# Fitting an antibody to molybdopterin converting factor, subunit 1

How can an antibody grip a patch of exposed greasy side chains, bordered by charges and trailing a tail whose last two residues, both glycines, offer only backbone? That is the problem posed by this site on subunit 1 of molybdopterin converting factor from Coprothermobacter. All structures and effects on binding described here come from computer prediction, not laboratory measurement.

The target sequence is: MRITVQINDYFNRYGVRSGEIELPAGATVADLLKSLGIPLSEIGFVVRNSTVLKETEQLRDGDVVLILPFVLGG

The starting antibody Fv is: VH: QVQLVQSEAEVKKPGSSVKVSCKASGGSSDFFIDSWVRQAPGQGLEWMGGILPFRDRTNYAQKFQGRVTITADKSTSTAYMELSSLRSEDTAVYYCARIQVIITENKITIKQYWGQGTLVTVSS VL: DIQMTQSPSSLSASVGDRVTITCRASQSIGKHLNWYQQKPGKAPKLLIYAASKLESGVPSRFSGSGSGTDFTLTISSLQPEDFATYYCQQYYSSDLTFGQGTKVEIK

In silico complex, binder last:
Amino acid sequence: MRITVQINDYFNRYGVRSGEIELPAGATVADLLKSLGIPLSEIGFVVRNSTVLKETEQLRDGDVVLILPFVLGG
Amino acid sequence: QVQLVQSEAEVKKPGSSVKVSCKASGGSSDFFIDSWVRQAPGQGLEWMGGILPFRDRTNYAQKFQGRVTITADKSTSTAYMELSSLRSEDTAVYYCARIQVIITENKITIKQYWGQGTLVTVSS
Amino acid sequence: DIQMTQSPSSLSASVGDRVTITCRASQSIGKHLNWYQQKPGKAPKLLIYAASKLESGVPSRFSGSGSGTDFTLTISSLQPEDFATYYCQQYYSSDLTFGQGTKVEIK
């Protein structure tokens, strides 16, 4: 299945850029992050259609997700 | 609009612990990061750590690793910072801050809110 | 950890002056830098995020610039309410650090 990922610039340190990625059917948010090489400890939120996803949430073909880091200031 | 109200000032003896609370009101989102920052009298700001309750994750400043514990109680909308083995140099105003993430129709807005501060005085 | 060094430590200025405050990181932090204003007895207030982006409700006389290791906060025409201490903060690492602060005083 194809997923469109919108990456916050923080994650450029892992060599990750916004774009499309192909994942096996039934892949989760955790599987997406592992495929991108992003440690789970670096994640703040993964957002689909105004909904924040947990790591265990299954992705669907054509999903558009935004990835935000834990580190946002404060 | 979110408001953060912190617990009252405390006087503690060296070697004891303090637990400062930060109660949030006025927000409707579960998507936030709570941060703790302290400031000793006449000194600058010092980040202590933060918590992301949605993912049950915490980060601590290396300086405080092993002495600080940051927790959250979702049912009361309250965050806590506990500092152990207190010394005189821990005398400071302790602030909580919230980085609120607001999500509407694929639009993301990030806002910061700060508590009023809690003075913790460590003296013998 | 990433050390943040502000310059100057303090300055005296008059209303209407252009004020420039600098912040230097010990390693490249990209644009992962915030600027805060703090008045005596008050909590810090976010002014600038992502090095150059103005926070909602902050007057346009405040601006931020820089990337990598060298950053600048500029107040184009100092107002009476701008006399405060200003802090930079890096959020490039998970161990966030502030600069030591710059106090802006009335001349």

H: and L: mark the antibody's heavy and light chains, each numbered sequentially, and residues without a prefix belong to the target. Each trial is compared with the parent sequence, meaning the best design so far.

## L:H32F

Is L:H32F a favourable change for binding the target? Yes, it is predicted to be favourable, and it enters the parent sequence. The histidine in CDR-L1 lies against Y10, and phenylalanine keeps that contact while also reaching D9. A larger, less polar ring probably covers this helical edge better.

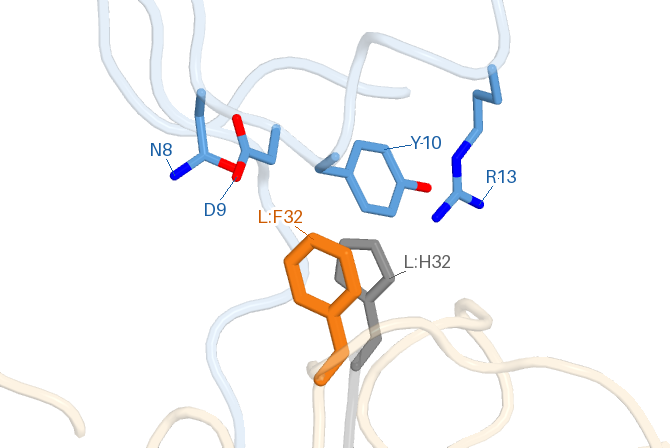
L:H32F near N8, D9, Y10 and R13, with the old side chain gray, the new one orange and target residues blue. These views use one predicted model apiece and draw its polar contacts as dashes; a bond that most other predictions lack is treated as absent in the text.

## H:R57L/H:Q112M

Can H:R57L/H:Q112M be regarded as beneficial for engaging the target? Yes, the model finds it beneficial, and both mutations are kept. In CDR-H2, leucine meets S41 and F70 just as arginine does. In CDR-H3, glutamine only grazes G73 and G74, whereas methionine settles against G74. L:Y92 gains a backbone hydrogen bond to Y10, while H:R55 eases away from I43 and H:I110 from L72. Less polar side chains may suit these spots, but neither mutation can be credited alone.

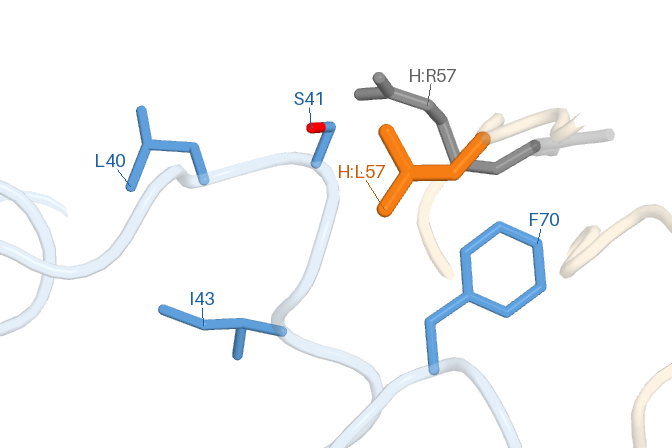
H:R57L beside L40, S41, I43 and F70.

## H:I51Y

Is H:I51Y likely to harm binding? Yes, it is predicted to be harmful, and it is dropped. Both side chains at this CDR-H2 position merely brush F70, so the contacts do not explain the loss.

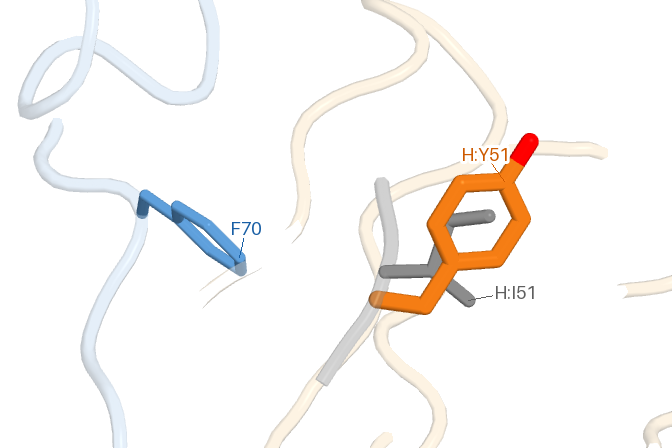
H:I51Y near F70.

## H:I99L/L:Y91L

Is H:I99L/L:Y91L a favourable change? No, it is predicted to be strongly unfavourable, and the parent sequence stands. H:I99 in CDR-H3 and L:Y91 in CDR-L3 both hold the target's tail. Leucine at H:99 keeps L72 but loses G73, and leucine at L:91 only skims the stretch from V71 to G73 that tyrosine covers. H:M112 also loses G74, although L:Y49 picks it up. Together, the mutations appear to loosen the pocket around the tail.

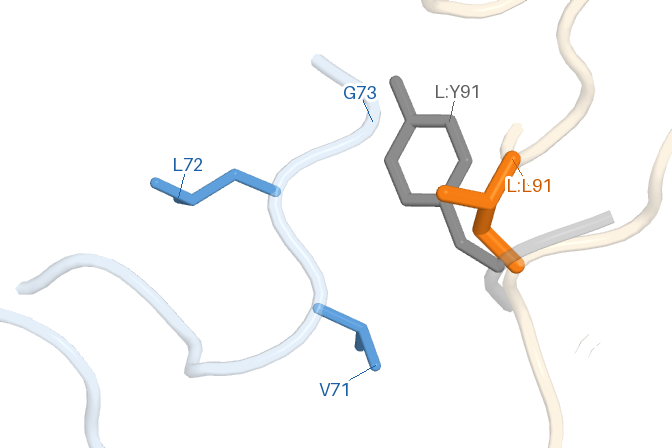
L:Y91L beside V71, L72 and G73.

## H:F31V/H:R55I

Can H:F31V/H:R55I be considered beneficial? No, the prediction is that it is highly detrimental, so it is discarded. Valine in CDR-H1 keeps V52 and adds F45. In CDR-H2, however, arginine forms a salt bridge with E55 and hydrogen bonds to the backbone of L40 and I43, none of which isoleucine can supply. That loss is a plausible cause, though this trial does not separate the mutations.

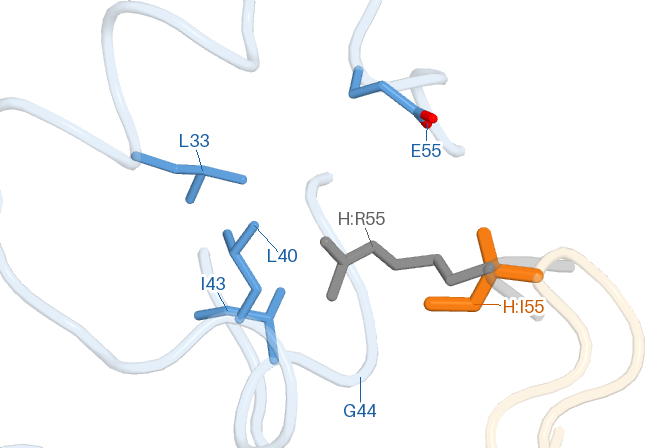
H:R55I among L33, L40, I43, G44 and E55.

## H:I103V/H:I108Y

Is H:I103V/H:I108Y likely to be harmful? No, it is expected to help, and both CDR-H3 mutations join the parent sequence. Valine retains isoleucine's contacts with V47 and S50 and gains a backbone hydrogen bond to S50. Tyrosine at H:108 stays against L68 but gives up L66. The smaller residue at H:103 may let the loop sit closer, although either mutation could account for the gain.

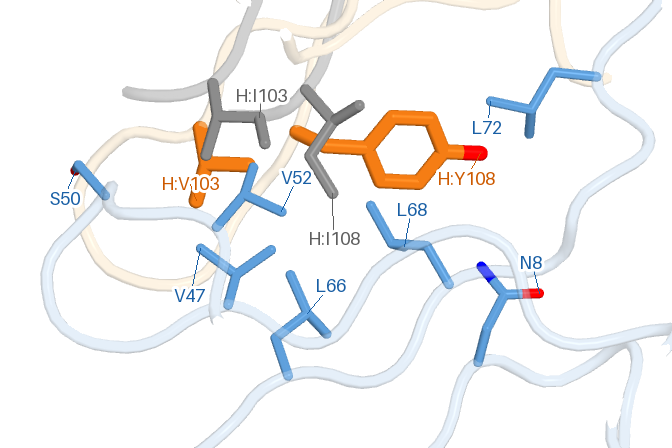
H:I103V/H:I108Y with N8, V47, S50, V52, L66, L68 and L72.

## H:L52K

Is H:L52K favourable for binding? No, it is computed to be very unfavourable and is set aside. Lysine keeps the CDR-H2 leucine's contacts with G44, F45 and F70, and even adds a hydrogen bond to the G44 backbone. Burying a charge beside two phenylalanines probably costs more than that bond repays. Nearby, H:R55 loses its hydrogen bond to I43.

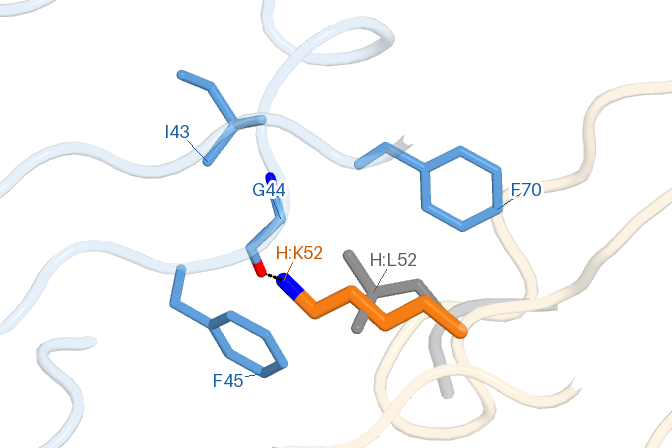
H:L52K beside I43, G44, F45 and F70.

## H:G50P

Can H:G50P be regarded as beneficial? No, it is modelled as severely detrimental, and glycine stays. Proline turns a faint contact with F70 into a firm one, but H:L52 loses G44 and F45, H:S35 loses G74, and H:F54 finds new neighbours in L33, I43 and E55. A rigid ring at the base of CDR-H2 seems to displace the loop.

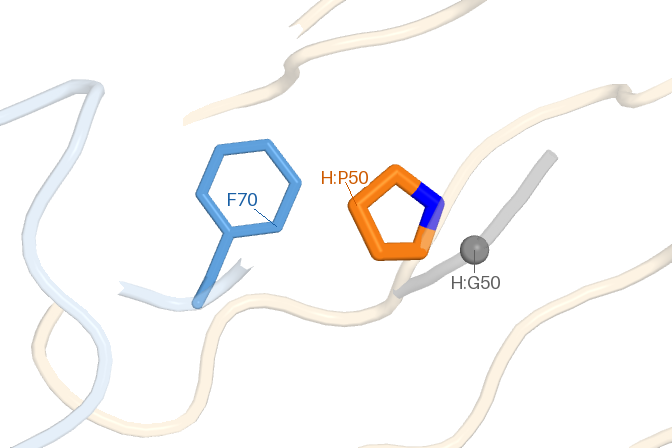
H:G50P near F70.

## L:F32L/L:Y92F

Is L:F32L/L:Y92F likely to hurt binding? Yes, it is predicted to hurt, and neither mutation is kept. Leucine still touches D9 and Y10. Phenylalanine in CDR-L3 preserves the contact and backbone hydrogen bond with R13, but the bond to Y10 disappears. Since that bond uses the antibody's backbone, its loss suggests a small shift rather than a direct need for tyrosine's hydroxyl. Either mutation could be responsible.

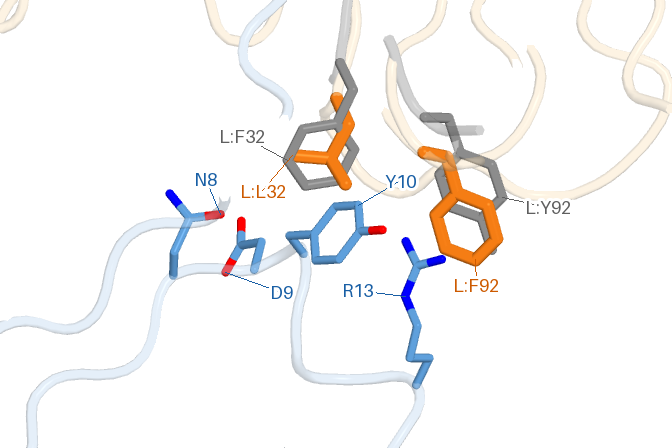
L:F32L/L:Y92F beside N8, D9, Y10 and R13.

## H:V103F

Is H:V103F a favourable change? It is predicted to be neutral, so the parent sequence keeps valine. The ring extends beyond V47 and S50 to F45, V52 and L68, while the backbone hydrogen bond to S50 passes to H:E105. Elsewhere, H:I33 loses F45 and L:Y92 loses its bond to Y10. There is apparently room for bulk here, but the gains and losses may cancel.

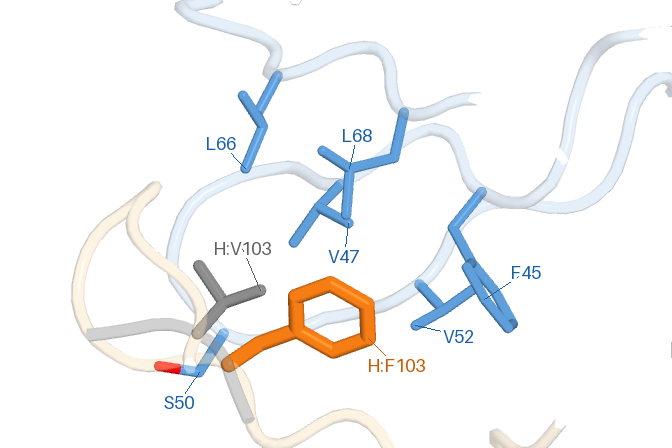
H:V103F among F45, V47, S50, V52, L66 and L68.

## H:L57F

Can H:L57F be considered beneficial for engaging the target? No, the model finds it detrimental, and leucine remains. Both side chains rest against S41 and F70, and the contacts give no clear reason for the decline.

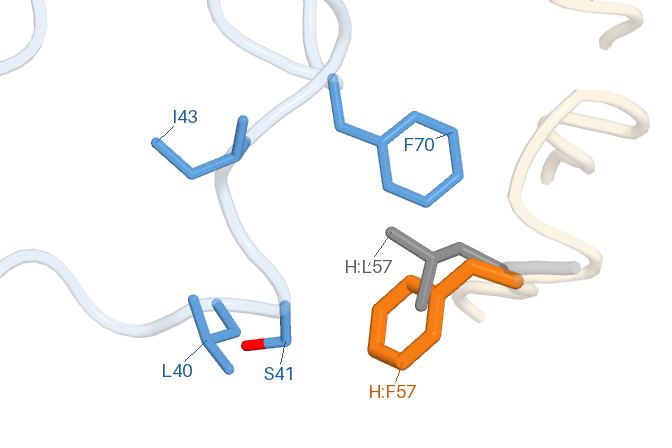
H:L57F beside L40, S41, I43 and F70.

## H:F31I/H:L52R

Is H:F31I/H:L52R likely to be harmful? Yes, harm is predicted, and the pair is dropped. Isoleucine keeps F45 and V52 but loses V47. Arginine gives up F45 and forms a hydrogen bond to the I43 backbone, while H:R55 loses its bonds to both L40 and I43. As with lysine, a positive charge at H:52 may disturb the neighbouring arginine, though the accompanying mutation leaves this uncertain.

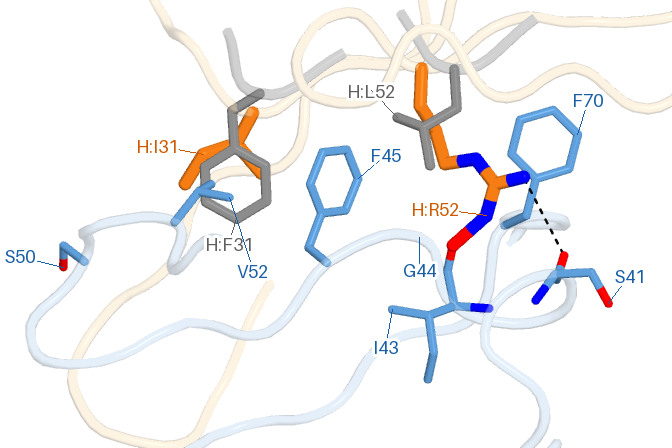
H:F31I/H:L52R with S41, I43, G44, F45, S50, V52 and F70.

## H:L57V

Is H:L57V favourable for binding the target? No, it is predicted to be unfavourable and is not kept. Valine touches S41 and F70, as leucine and phenylalanine do. Again the contacts leave the result unexplained, and simply being hydrophobic does not seem to be enough.

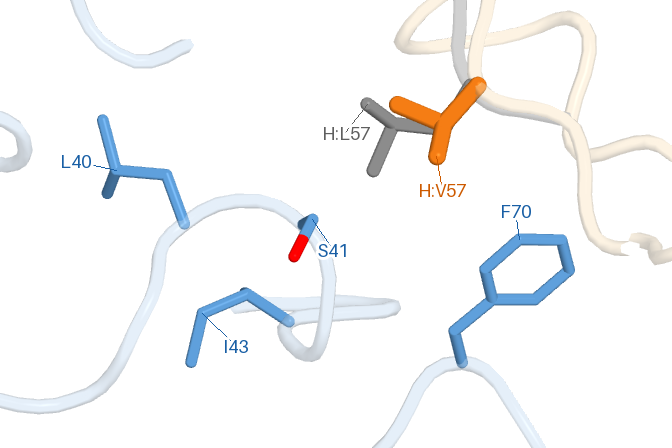
H:L57V beside L40, S41, I43 and F70.

## H:R55M

Can H:R55M be regarded as beneficial? No, it is computed to be detrimental, so arginine stays. Methionine is long and flexible, yet it makes only glancing contact with I43, G44 and E55. The salt bridge and the hydrogen bonds to L40 and I43 vanish. This single mutation supports the inference that the site needs arginine's charged, hydrogen-bonding tip.

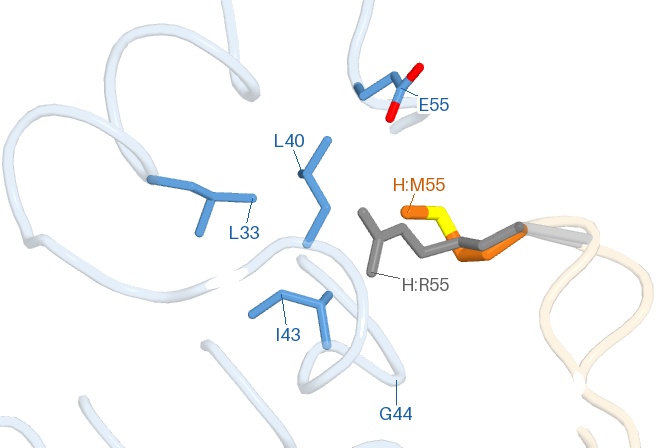
H:R55M among L33, L40, I43, G44 and E55.

## H:F31I/H:L57A

Is H:F31I/H:L57A likely to harm binding? No, it is expected to be neutral, and the parent sequence is unchanged. This time isoleucine keeps F45, V47 and V52, while alanine retains F70 and loses S41. Given the results for valine and phenylalanine, this tolerance fits no simple size rule at H:57, though one mutation may be offsetting the other.

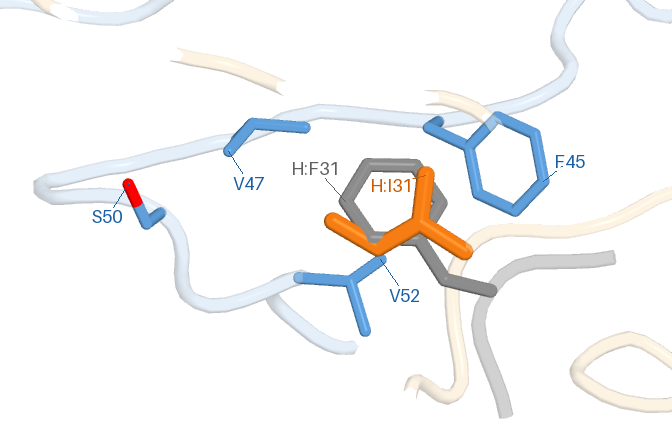
H:F31I beside F45, V47, S50 and V52.

## H:F32Y/H:N59K

Is H:F32Y/H:N59K a favourable change? The prediction is neither favourable nor harmful, and the pair is not adopted. Either ring at H:32 in CDR-H1 scarcely reaches F45. Lysine in CDR-H2 keeps asparagine's contact with F70 and adds a salt bridge to E42 and a hydrogen bond to the S41 backbone. These may do little more than replace bonds to water.

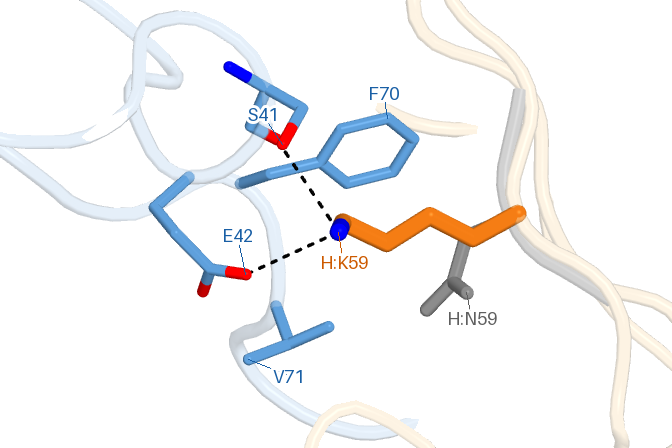
H:N59K near S41, E42, F70 and V71.

## H:F31S/H:L52F

Can H:F31S/H:L52F be considered beneficial? No, it is modelled as detrimental and is discarded. Serine keeps F45 but loses V47 and V52. Phenylalanine at H:52 has the same partners as leucine, although H:I33 loses L72 and H:L57 loses S41. Poorer coverage of the hydrophobic face or crowding by the new ring could explain the result.

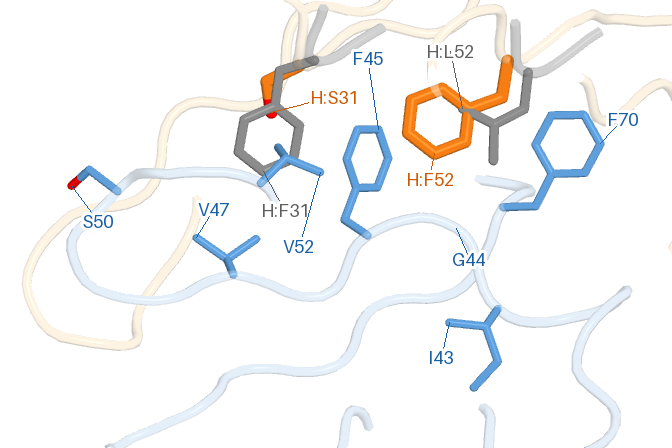
H:F31S/H:L52F with I43, G44, F45, V47, S50, V52 and F70.

## H:F31M

Is H:F31M likely to be harmful? No, it is predicted to be beneficial, and it enters the parent sequence. Methionine keeps phenylalanine's contacts with F45, V47 and V52, while H:V101 gains F45 and H:V103 gains L66. Those additions also appear in trials that bring no improvement, so they cannot be the whole explanation. A flexible hydrophobic chain may simply fit this surface more closely.

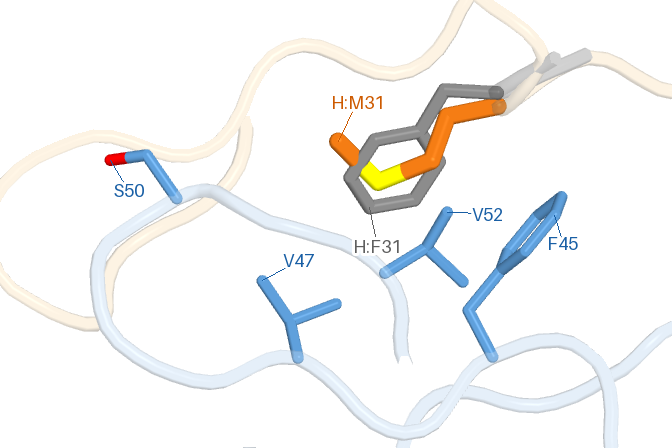
H:F31M beside F45, V47, S50 and V52.

## The resulting design

Which design is best overall? It carries H:F31M, H:R57L, H:I103V, H:I108Y, H:Q112M and L:H32F. It is predicted to bind far better than the starting antibody, and its interface is modelled with confidence.

Its sequence is: VH: QVQLVQSEAEVKKPGSSVKVSCKASGGSSDMFIDSWVRQAPGQGLEWMGGILPFRDLTNYAQKFQGRVTITADKSTSTAYMELSSLRSEDTAVYYCARIQVIVTENKYTIKMYWGQGTLVTVSS VL: DIQMTQSPSSLSASVGDRVTITCRASQSIGKFLNWYQQKPGKAPKLLIYAASKLESGVPSRFSGSGSGTDFTLTISSLQPEDFATYYCQQYYSSDLTFGQGTKVEIK

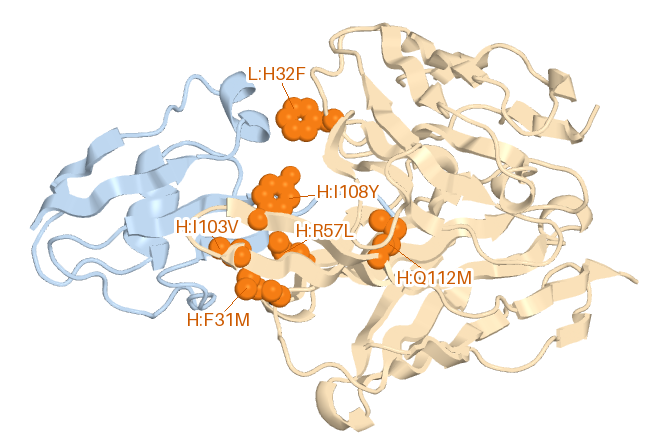
The final complex, with the target pale blue, the antibody pale orange and side chains that differ from the start shown as orange spheres.

## What does this target want from a binder?

The predictions favor uncharged, largely hydrophobic cover over F45, V47, V52, L68 and F70. Methionine at H:31 and leucine at H:52 provide it, supported by H:I33, H:L57, H:V103 and H:Y108. At the edge, they favor arginine at H:55 to engage E55 and the backbone of L40 and I43, and phenylalanine at L:32 against D9 and Y10.

The modelled tail, from V71 to G74, sits in a pocket lined by H:I99, H:M112, L:Y91 and L:L96. Its backbone forms hydrogen bonds with L:N34, L:Y36 and L:Q89, although these three are not varied in any trial.

The predictions argue against a positive charge at H:52, proline at H:50, tyrosine at H:51, phenylalanine or valine at H:57, a nonpolar replacement for H:R55, and leucines at H:99 and L:91 together. Extra contacts or a new salt bridge do not guarantee a predicted gain, so each mutation is best judged along with what its neighbours lose.